Side-chain replacements in a minibinder against an Actinomycetota protein

The target was a pyridoxamine 5'-phosphate oxidase N-terminal domain-containing protein from Actinomycetota, possibly represented here by a single domain.

Target sequence: MASLDDIKNDSRRYGPFAFIATTGTDGEPHLAPVAVNWIGDQVAAFVLATSRKVRNVRQNPRATVHYSVGESTKWDSCIVWGDARIADTTAERRELWDKMGYDLKAFEPGGPESDNHVFLLIDPVRATILRTYGMAGRDSWRRT

Starting binder, 87 residues: SDEELLERMRAVAAGPGASSLSPAQRRQLLAQVLRRARDSEAMRDEISDALDEAQVRAGDPATSEEEKQYLIEVVRFILANPDFRLQ

Co-folded model of the target and the binder:
Amino acid sequence: MASLDDIKNDSRRYGPFAFIATTGTDGEPHLAPVAVNWIGDQVAAFVLATSRKVRNVRQNPRATVHYSVGESTKWDSCIVWGDARIADTTAERRELWDKMGYDLKAFEPGGPESDNHVFLLIDPVRATILRTYGMAGRDSWRRT
Amino acid sequence: SDEELLERMRAVAAGPGASSLSPAQRRQLLAQVLRRARDSEAMRDEISDALDEAQVRAGDPATSEEEKQYLIEVVRFILANPDFRLQ
């Protein structure tokens, strides 16, 4: 049984990008790569306010994060399911601005005062680490 | 057609080597896509996905400085356009 810290540490092996899956009321899955980082115990992404993932989360506050799979990580995978919300007030943008681990100003020169971007925050409910497609083991974590 | 415009926009957003367009032609194409997106939620969603992909690639340490600057300029051009901001 993994701890949440075990999940967080394993997720860093896959680089700064993950695929985030969301659905809205129309039932159509949306899947897109985004840069992610852990802020405390939440997965965070800096995303466009007008994006489908934001619309989906407002309609259905769930998201799944699937980190990359590839030869460099021996075909391991890390998956996090969570409760999602949009942090879209100016105070929230200011609070989170410097916590993403990369230069947000390159993409949003207006800084945290601009409402073109928002933060997608995912509070993990459960997670799984698979090693070599699961053939070399599996660890799981679940929120109590 | 909207699909042909999106295909060309995706090529522009994929990087400097994926399209034969000059900088002026690129800006004209993006402006055309954005005008059409005023009336199409599907096109707005495609543009947003392309911007997400460009941001991922621009943030990748393996991406050359030249490609990073190109991708940042594409993203900023789209974000500055009123047709995108009003949606």

The site on the target combined strand residues, including F17, H30, P33, V34, L48 and H117, with a basic helical stretch (R52, K53, R55), another helical stretch (K105, A106, F107) and neighbouring loops. The binder met it mainly through helix 3, with further contacts from helices 4 and 5. Binding was never measured; all structures and outcomes below are computed predictions.

Each round began from the current lead, initially the starting design. Residues belong to the binder unless identified as the target's.

Round 1. D52→W and Q55→L were made together in helix 3. D52 had formed a salt bridge with target K53, while Q55 had rested against target F107 and hydrogen-bonded to target H117. The predicted hold on the target was far looser. The variant had no reliable placement. Added bulk or lost polar contacts could have been responsible, and the two replacements could not be judged separately.

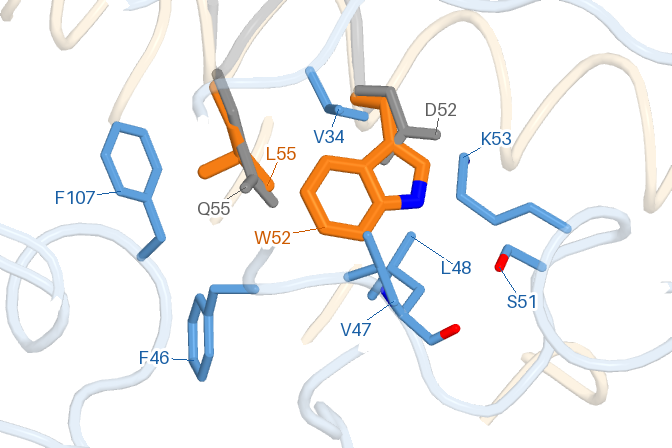
D52→W and Q55→L overlaid on the lead's pose near target L48, K53 and F107, with old side chains gray, new ones orange and target residues blue. In every panel, a dashed line is a polar contact in that particular model; some don't hold up in repeat predictions, and the text doesn't count them.

Round 2. A58→G removed a helix 3 methyl group that had lain against target F107. Predicted binding worsened greatly, and no dependable pose emerged. Glycine probably both gave up that nonpolar contact and made the helix less stable.

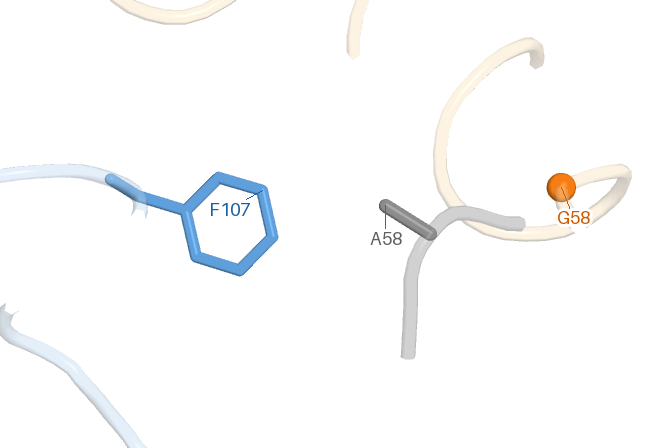
A58→G overlaid on the lead's pose beside target F107.

Round 3. R76→H altered a helix 4 residue that had hydrogen-bonded to the backbone of target K105 and A106 and leaned on target A106 and P109. The modelled interface bound about as well as before, and the lead was unchanged. Histidine kept the hydrogen bond to target A106 and the contact with target P109, which apparently sufficed. Elsewhere, L79 gained contact with target N116 and I72 lost contact with target A106.

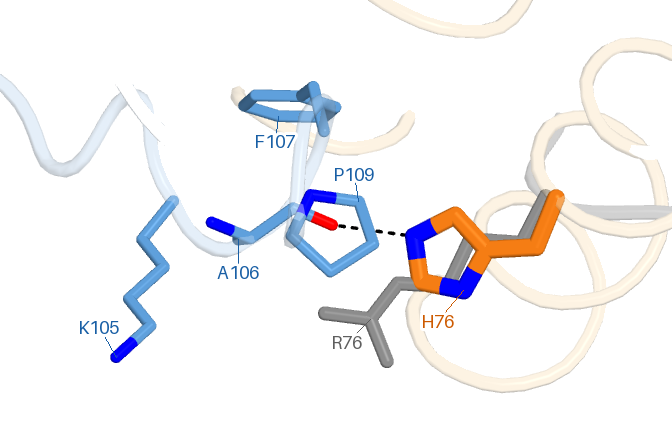
R76→H with target K105, A106, F107 and P109.

Round 4. D52→Y replaced the salt-bridge partner of target K53, this time with no accompanying change. It appeared to compromise predicted binding severely, and the binder could not be placed with confidence. A large aromatic ring may not have fitted here, although the missing charge was another possible cause.

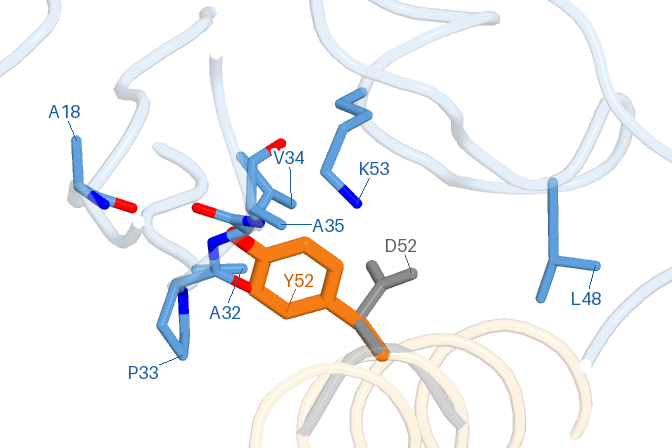
D52→Y overlaid on the lead's pose among target P33, V34, L48 and K53.

Round 5. A58→E put an acidic side chain where alanine had touched target F107. Computed binding trailed far behind that of the current lead, with no settled pose. A carboxylate was probably too large and polar for this aromatic surface. Together with round 2, this suggested a need for a small, nonpolar, helix-forming residue.

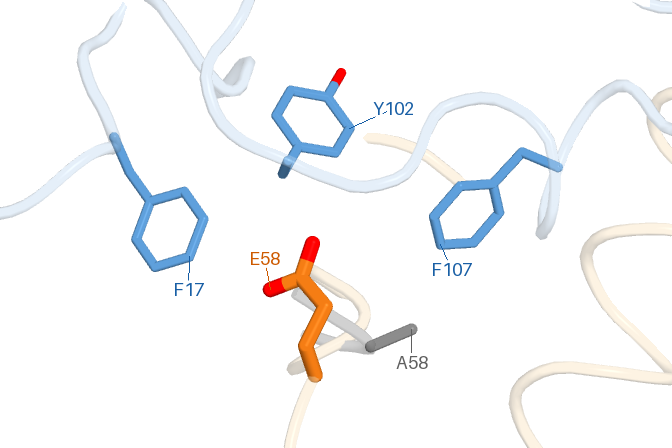
A58→E overlaid on the lead's pose near target F17, Y102 and F107.

Round 6. S48→E lengthened a helix 3 residue that had sat against target S51. In the prediction it made little difference, and it was not kept. Glutamate contacted target L48 and T50 and hydrogen-bonded to target T50 and the backbone of target S51. The cost of stripping water from a charged group may have offset these gains.

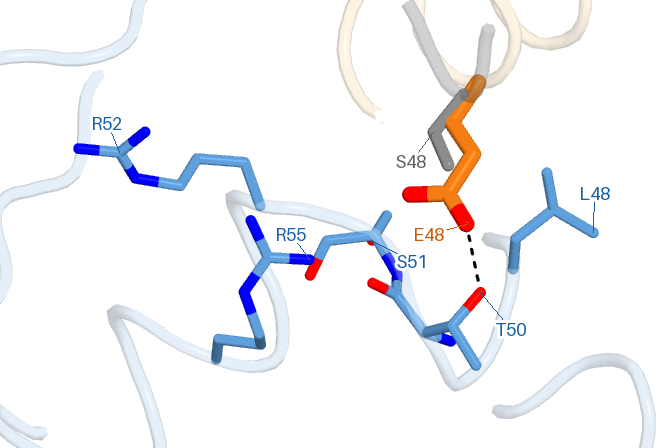
S48→E with target L48, T50, S51 and R52.

Round 7. D52→S substituted a small, neutral side chain for the aspartate paired with target K53. The computed grip was neither tighter nor looser, so the lead stood. Serine hydrogen-bonded to the backbone of target P33 instead. The salt bridge therefore seemed dispensable, making bulk the likelier problem with tyrosine, and perhaps with tryptophan.

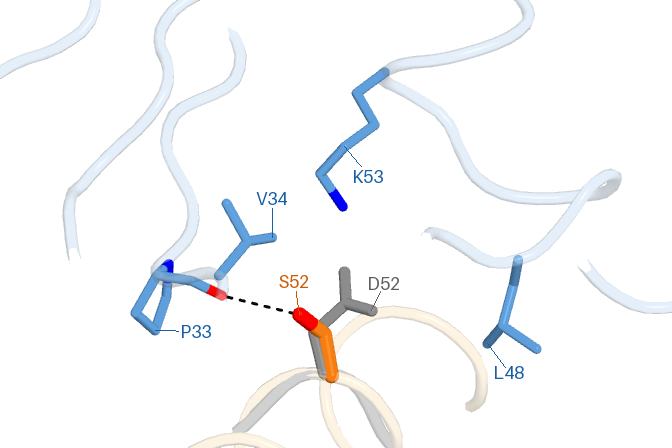
D52→S with target P33, V34, L48 and K53.

Round 8. Q87→N shortened the C-terminal residue, which had only grazed target T50. Predicted binding held steady, and the replacement was not adopted. Asparagine made no lasting contact with the target, consistent with a terminus that contributed little.

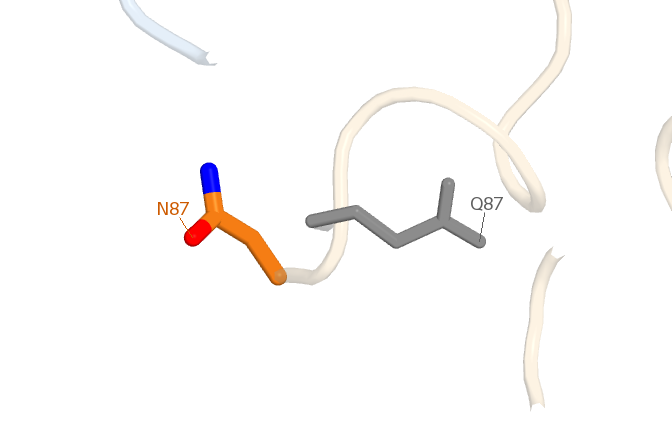
Q87→N, with the earlier binder overlaid on the new pose and no target residue near enough to draw.

Round 9. S48→K introduced a positive charge where serine had touched target S51. The variant was predicted to bind worse, and its position on the target was uncertain. Because the long glutamate side chain had been tolerated, repulsion from nearby target R52 and R55 was a more plausible cause than length.

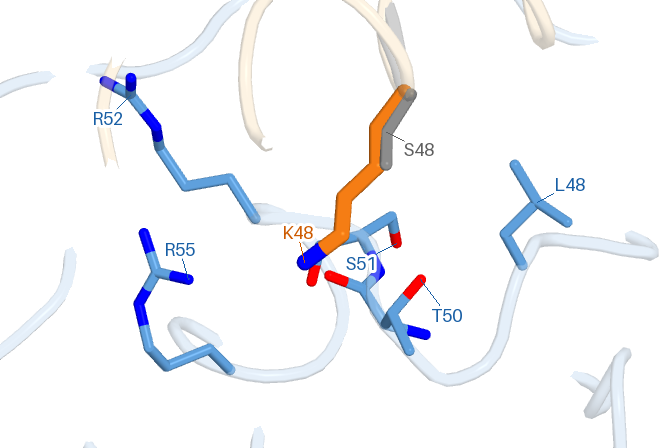
S48→K overlaid on the lead's pose near target T50, S51, R52 and R55.

Round 10. R85→L replaced a helix 5 arginine that had hydrogen-bonded to target N116. This appeared to weaken modelled binding, and no trustworthy contacts could be assigned. Leucine's side chain could offer neither hydrogen bonds nor charge to the polar loop containing target D115 and N116, which may explain the decline.

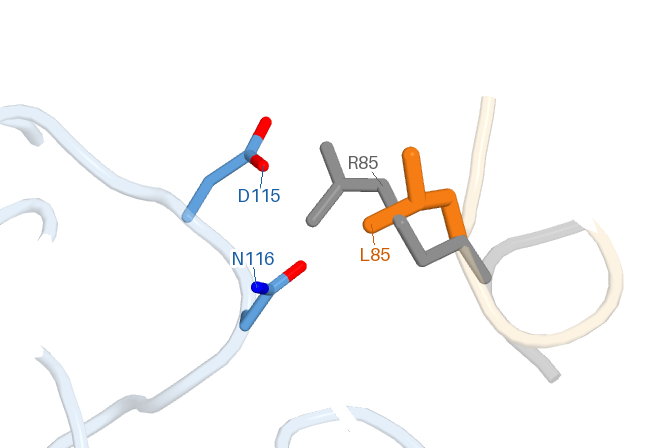
R85→L with target D115 and N116.

Round 11. Q55→K changed the glutamine that had lain against target F107 and hydrogen-bonded to target H117. Predicted binding surpassed that of the current lead, and this variant took its place. Lysine kept the same partners, so the contacts alone did not explain the gain. Its flexible hydrocarbon stem and charged hydrogen-bond donor may have suited them better.

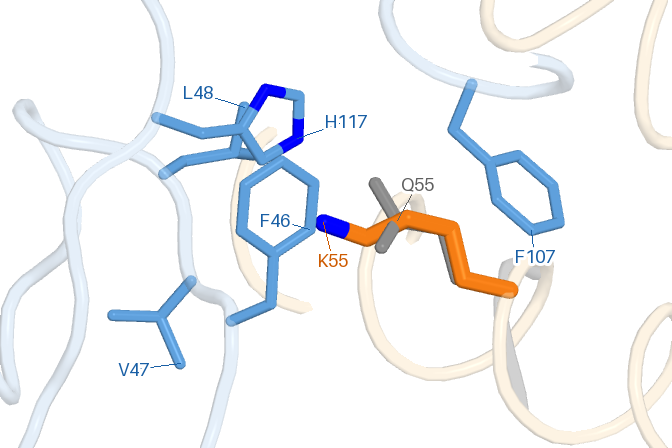
Q55→K with target F46, L48, F107 and H117.

Round 12. D49→F placed an aromatic ring at the helix 3 position that had hydrogen-bonded to target H30. In the model this looked like a step backward. Phenylalanine settled against target A32 and P33, while E53 lost its own contact with target P33 and R85 regained a hydrogen bond to target N116. The new packing apparently did not repay the loss of the polar link to target H30.

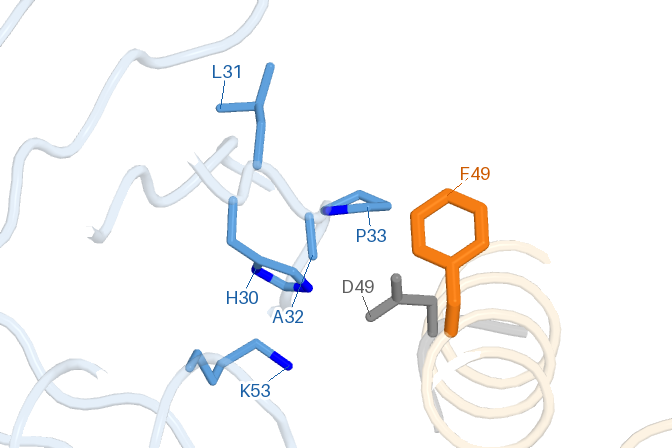
D49→F with target H30, A32, P33 and K53.

Round 13. R76→N and R85→Q were combined. R76 had hydrogen-bonded to the backbone of target K105 and A106 and contacted target A106 and P109; R85 only brushed target N116 in the current lead. The expected hold on the target was much looser, and no convincing pose was found. The shorter, neutral amides may have lacked the reach or charge to secure this side of the interface, but neither was tested alone.

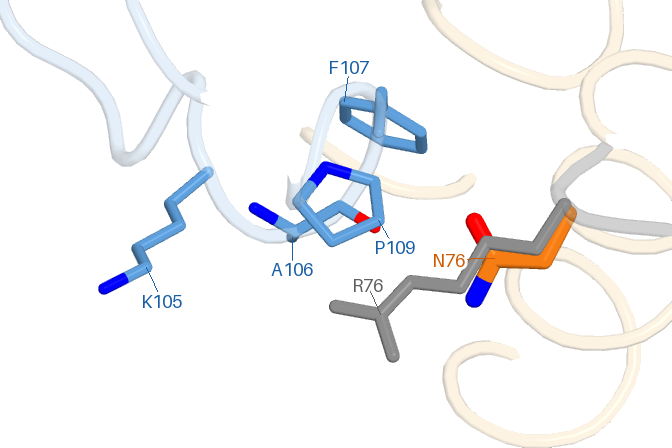
R76→N overlaid on the lead's pose near target K105, A106, F107 and P109.

Round 14. L79→V shortened a helix 4 side chain that had made only glancing contact with target L48, F107, N116 and H117. Computed binding improved, and the variant, which retained K55, became the current lead. Valine nestled against target N116 and H117. Its compact shape may have let the helix sit more snugly.

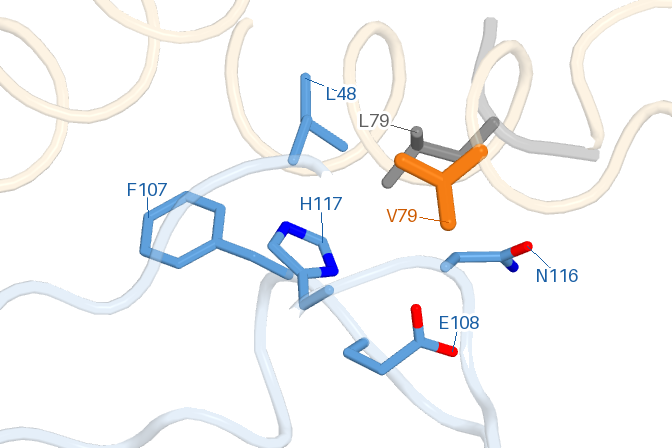
L79→V with target L48, F107, N116 and H117.

Round 15. F84→I removed a helix 5 ring that had rested on target L48 and T50. The interface was predicted to bind no differently, and phenylalanine was retained. Isoleucine scarcely reached target T50, but S48 gained contact with target L48, possibly compensating for the lost ring.

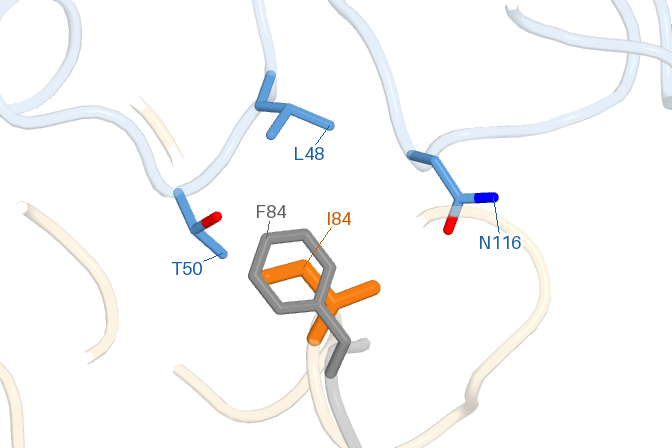
F84→I with target L48, T50 and N116.

Round 16. S48→T added a methyl group to a serine that, in the current lead, hydrogen-bonded to target T50 and touched target S51. It appeared to boost predicted binding and was carried forward. Threonine fitted against target L48, T50 and S51, although the hydrogen bond was no longer seen. Unlike glutamate or lysine, it added surface without charge, which probably suited this partly nonpolar spot.

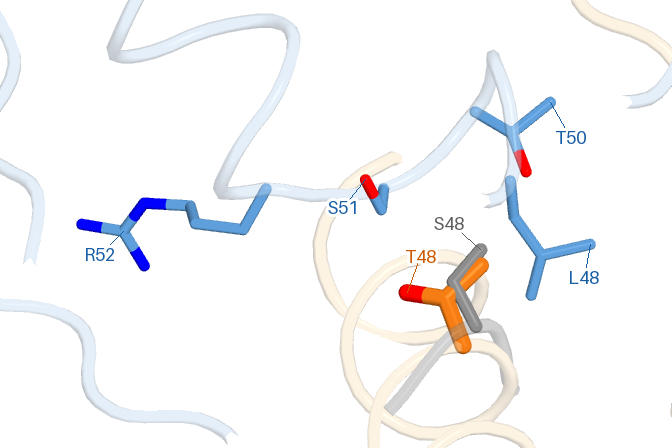
S48→T with target L48, T50, S51 and R52.

Round 17. G59→L in helix 3 was combined with I72→K in helix 4. G59 had made no persistent target contact, whereas I72 had lain against target A106 and F107. Modelled binding exceeded that of the current lead, and both replacements were adopted. L59 reached target Y102 and F107, while K72 touched only target A106. D49 stopped packing against target H30, and R76 lost its hydrogen bond to the backbone of target K105. Leucine's coverage of the aromatic patch was a plausible benefit, but the gain could not be assigned to either replacement.

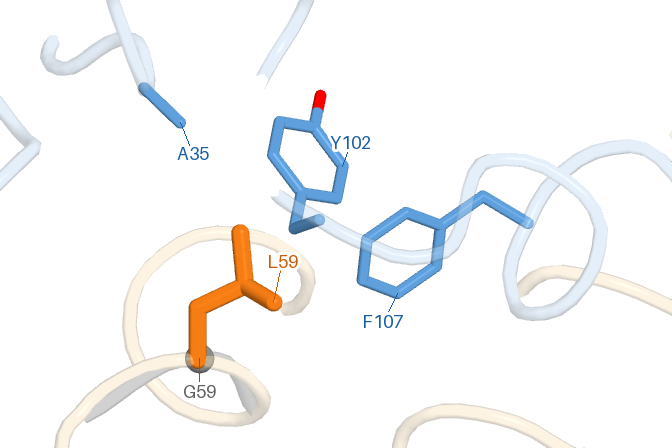
G59→L with target A35, Y102 and F107.

Round 18. E41→Q neutralised a helix 3 glutamate that had packed against target R55 and formed a salt bridge with it. The predicted effect was negligible, and glutamate stayed. Glutamine kept the packing without the ion pair, perhaps at little cost because D45 also offered a negative charge to that arginine.

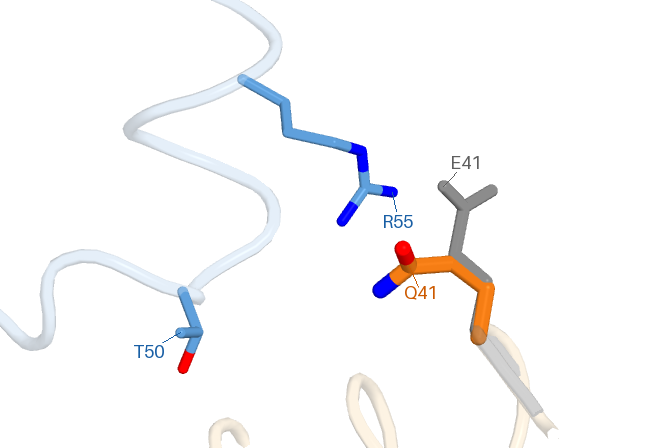
E41→Q with target T50 and R55.

The best design overall came from round 17 and carried S48→T, Q55→K, G59→L, I72→K and L79→V. Its interface was confidently modelled, and it was predicted to bind far better than the starting design.

Final sequence: SDEELLERMRAVAAGPGASSLSPAQRRQLLAQVLRRARDSEAMRDEITDALDEAKVRALDPATSEEEKQYLKEVVRFIVANPDFRLQ

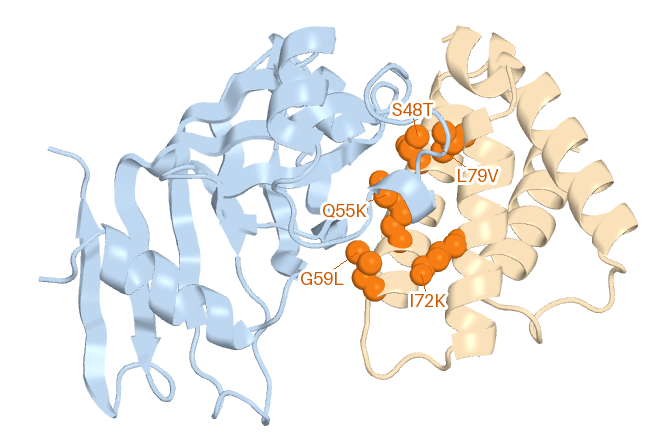
The final complex, with the target pale blue, the binder pale orange and side chains that differ from the start shown as orange spheres.

The predictions favored a binder that enclosed target F107 with nonpolar surface, supplied in the final design by A58, L59, V75, K55 and R76. Alanine was preferred at 58, and lysine at 55, where it finally hydrogen-bonded to target H117 and the backbone of target F46. Compact, branched residues suited 48 (threonine, against target L48 and S51) and 79 (valine, against target N116 and H117). L51, F84 and V56 added hydrophobic contacts, although 84 accepted isoleucine and the other two were not varied.

Among polar positions, the models favored a small side chain at 52, aspartate at 49 for target H30, arginine or histidine at 76 for the backbone of target A106, and arginine at 85 for target D115 and N116. Acidic residues faced the target's basic helix, but the salt bridges from 41 and 52 each appeared individually expendable. The predictions argued against aromatic rings at 49 or 52, glycine or glutamate at 58, lysine at 48, leucine at 85, and exchanging the arginines at 76 and 85 for amides together.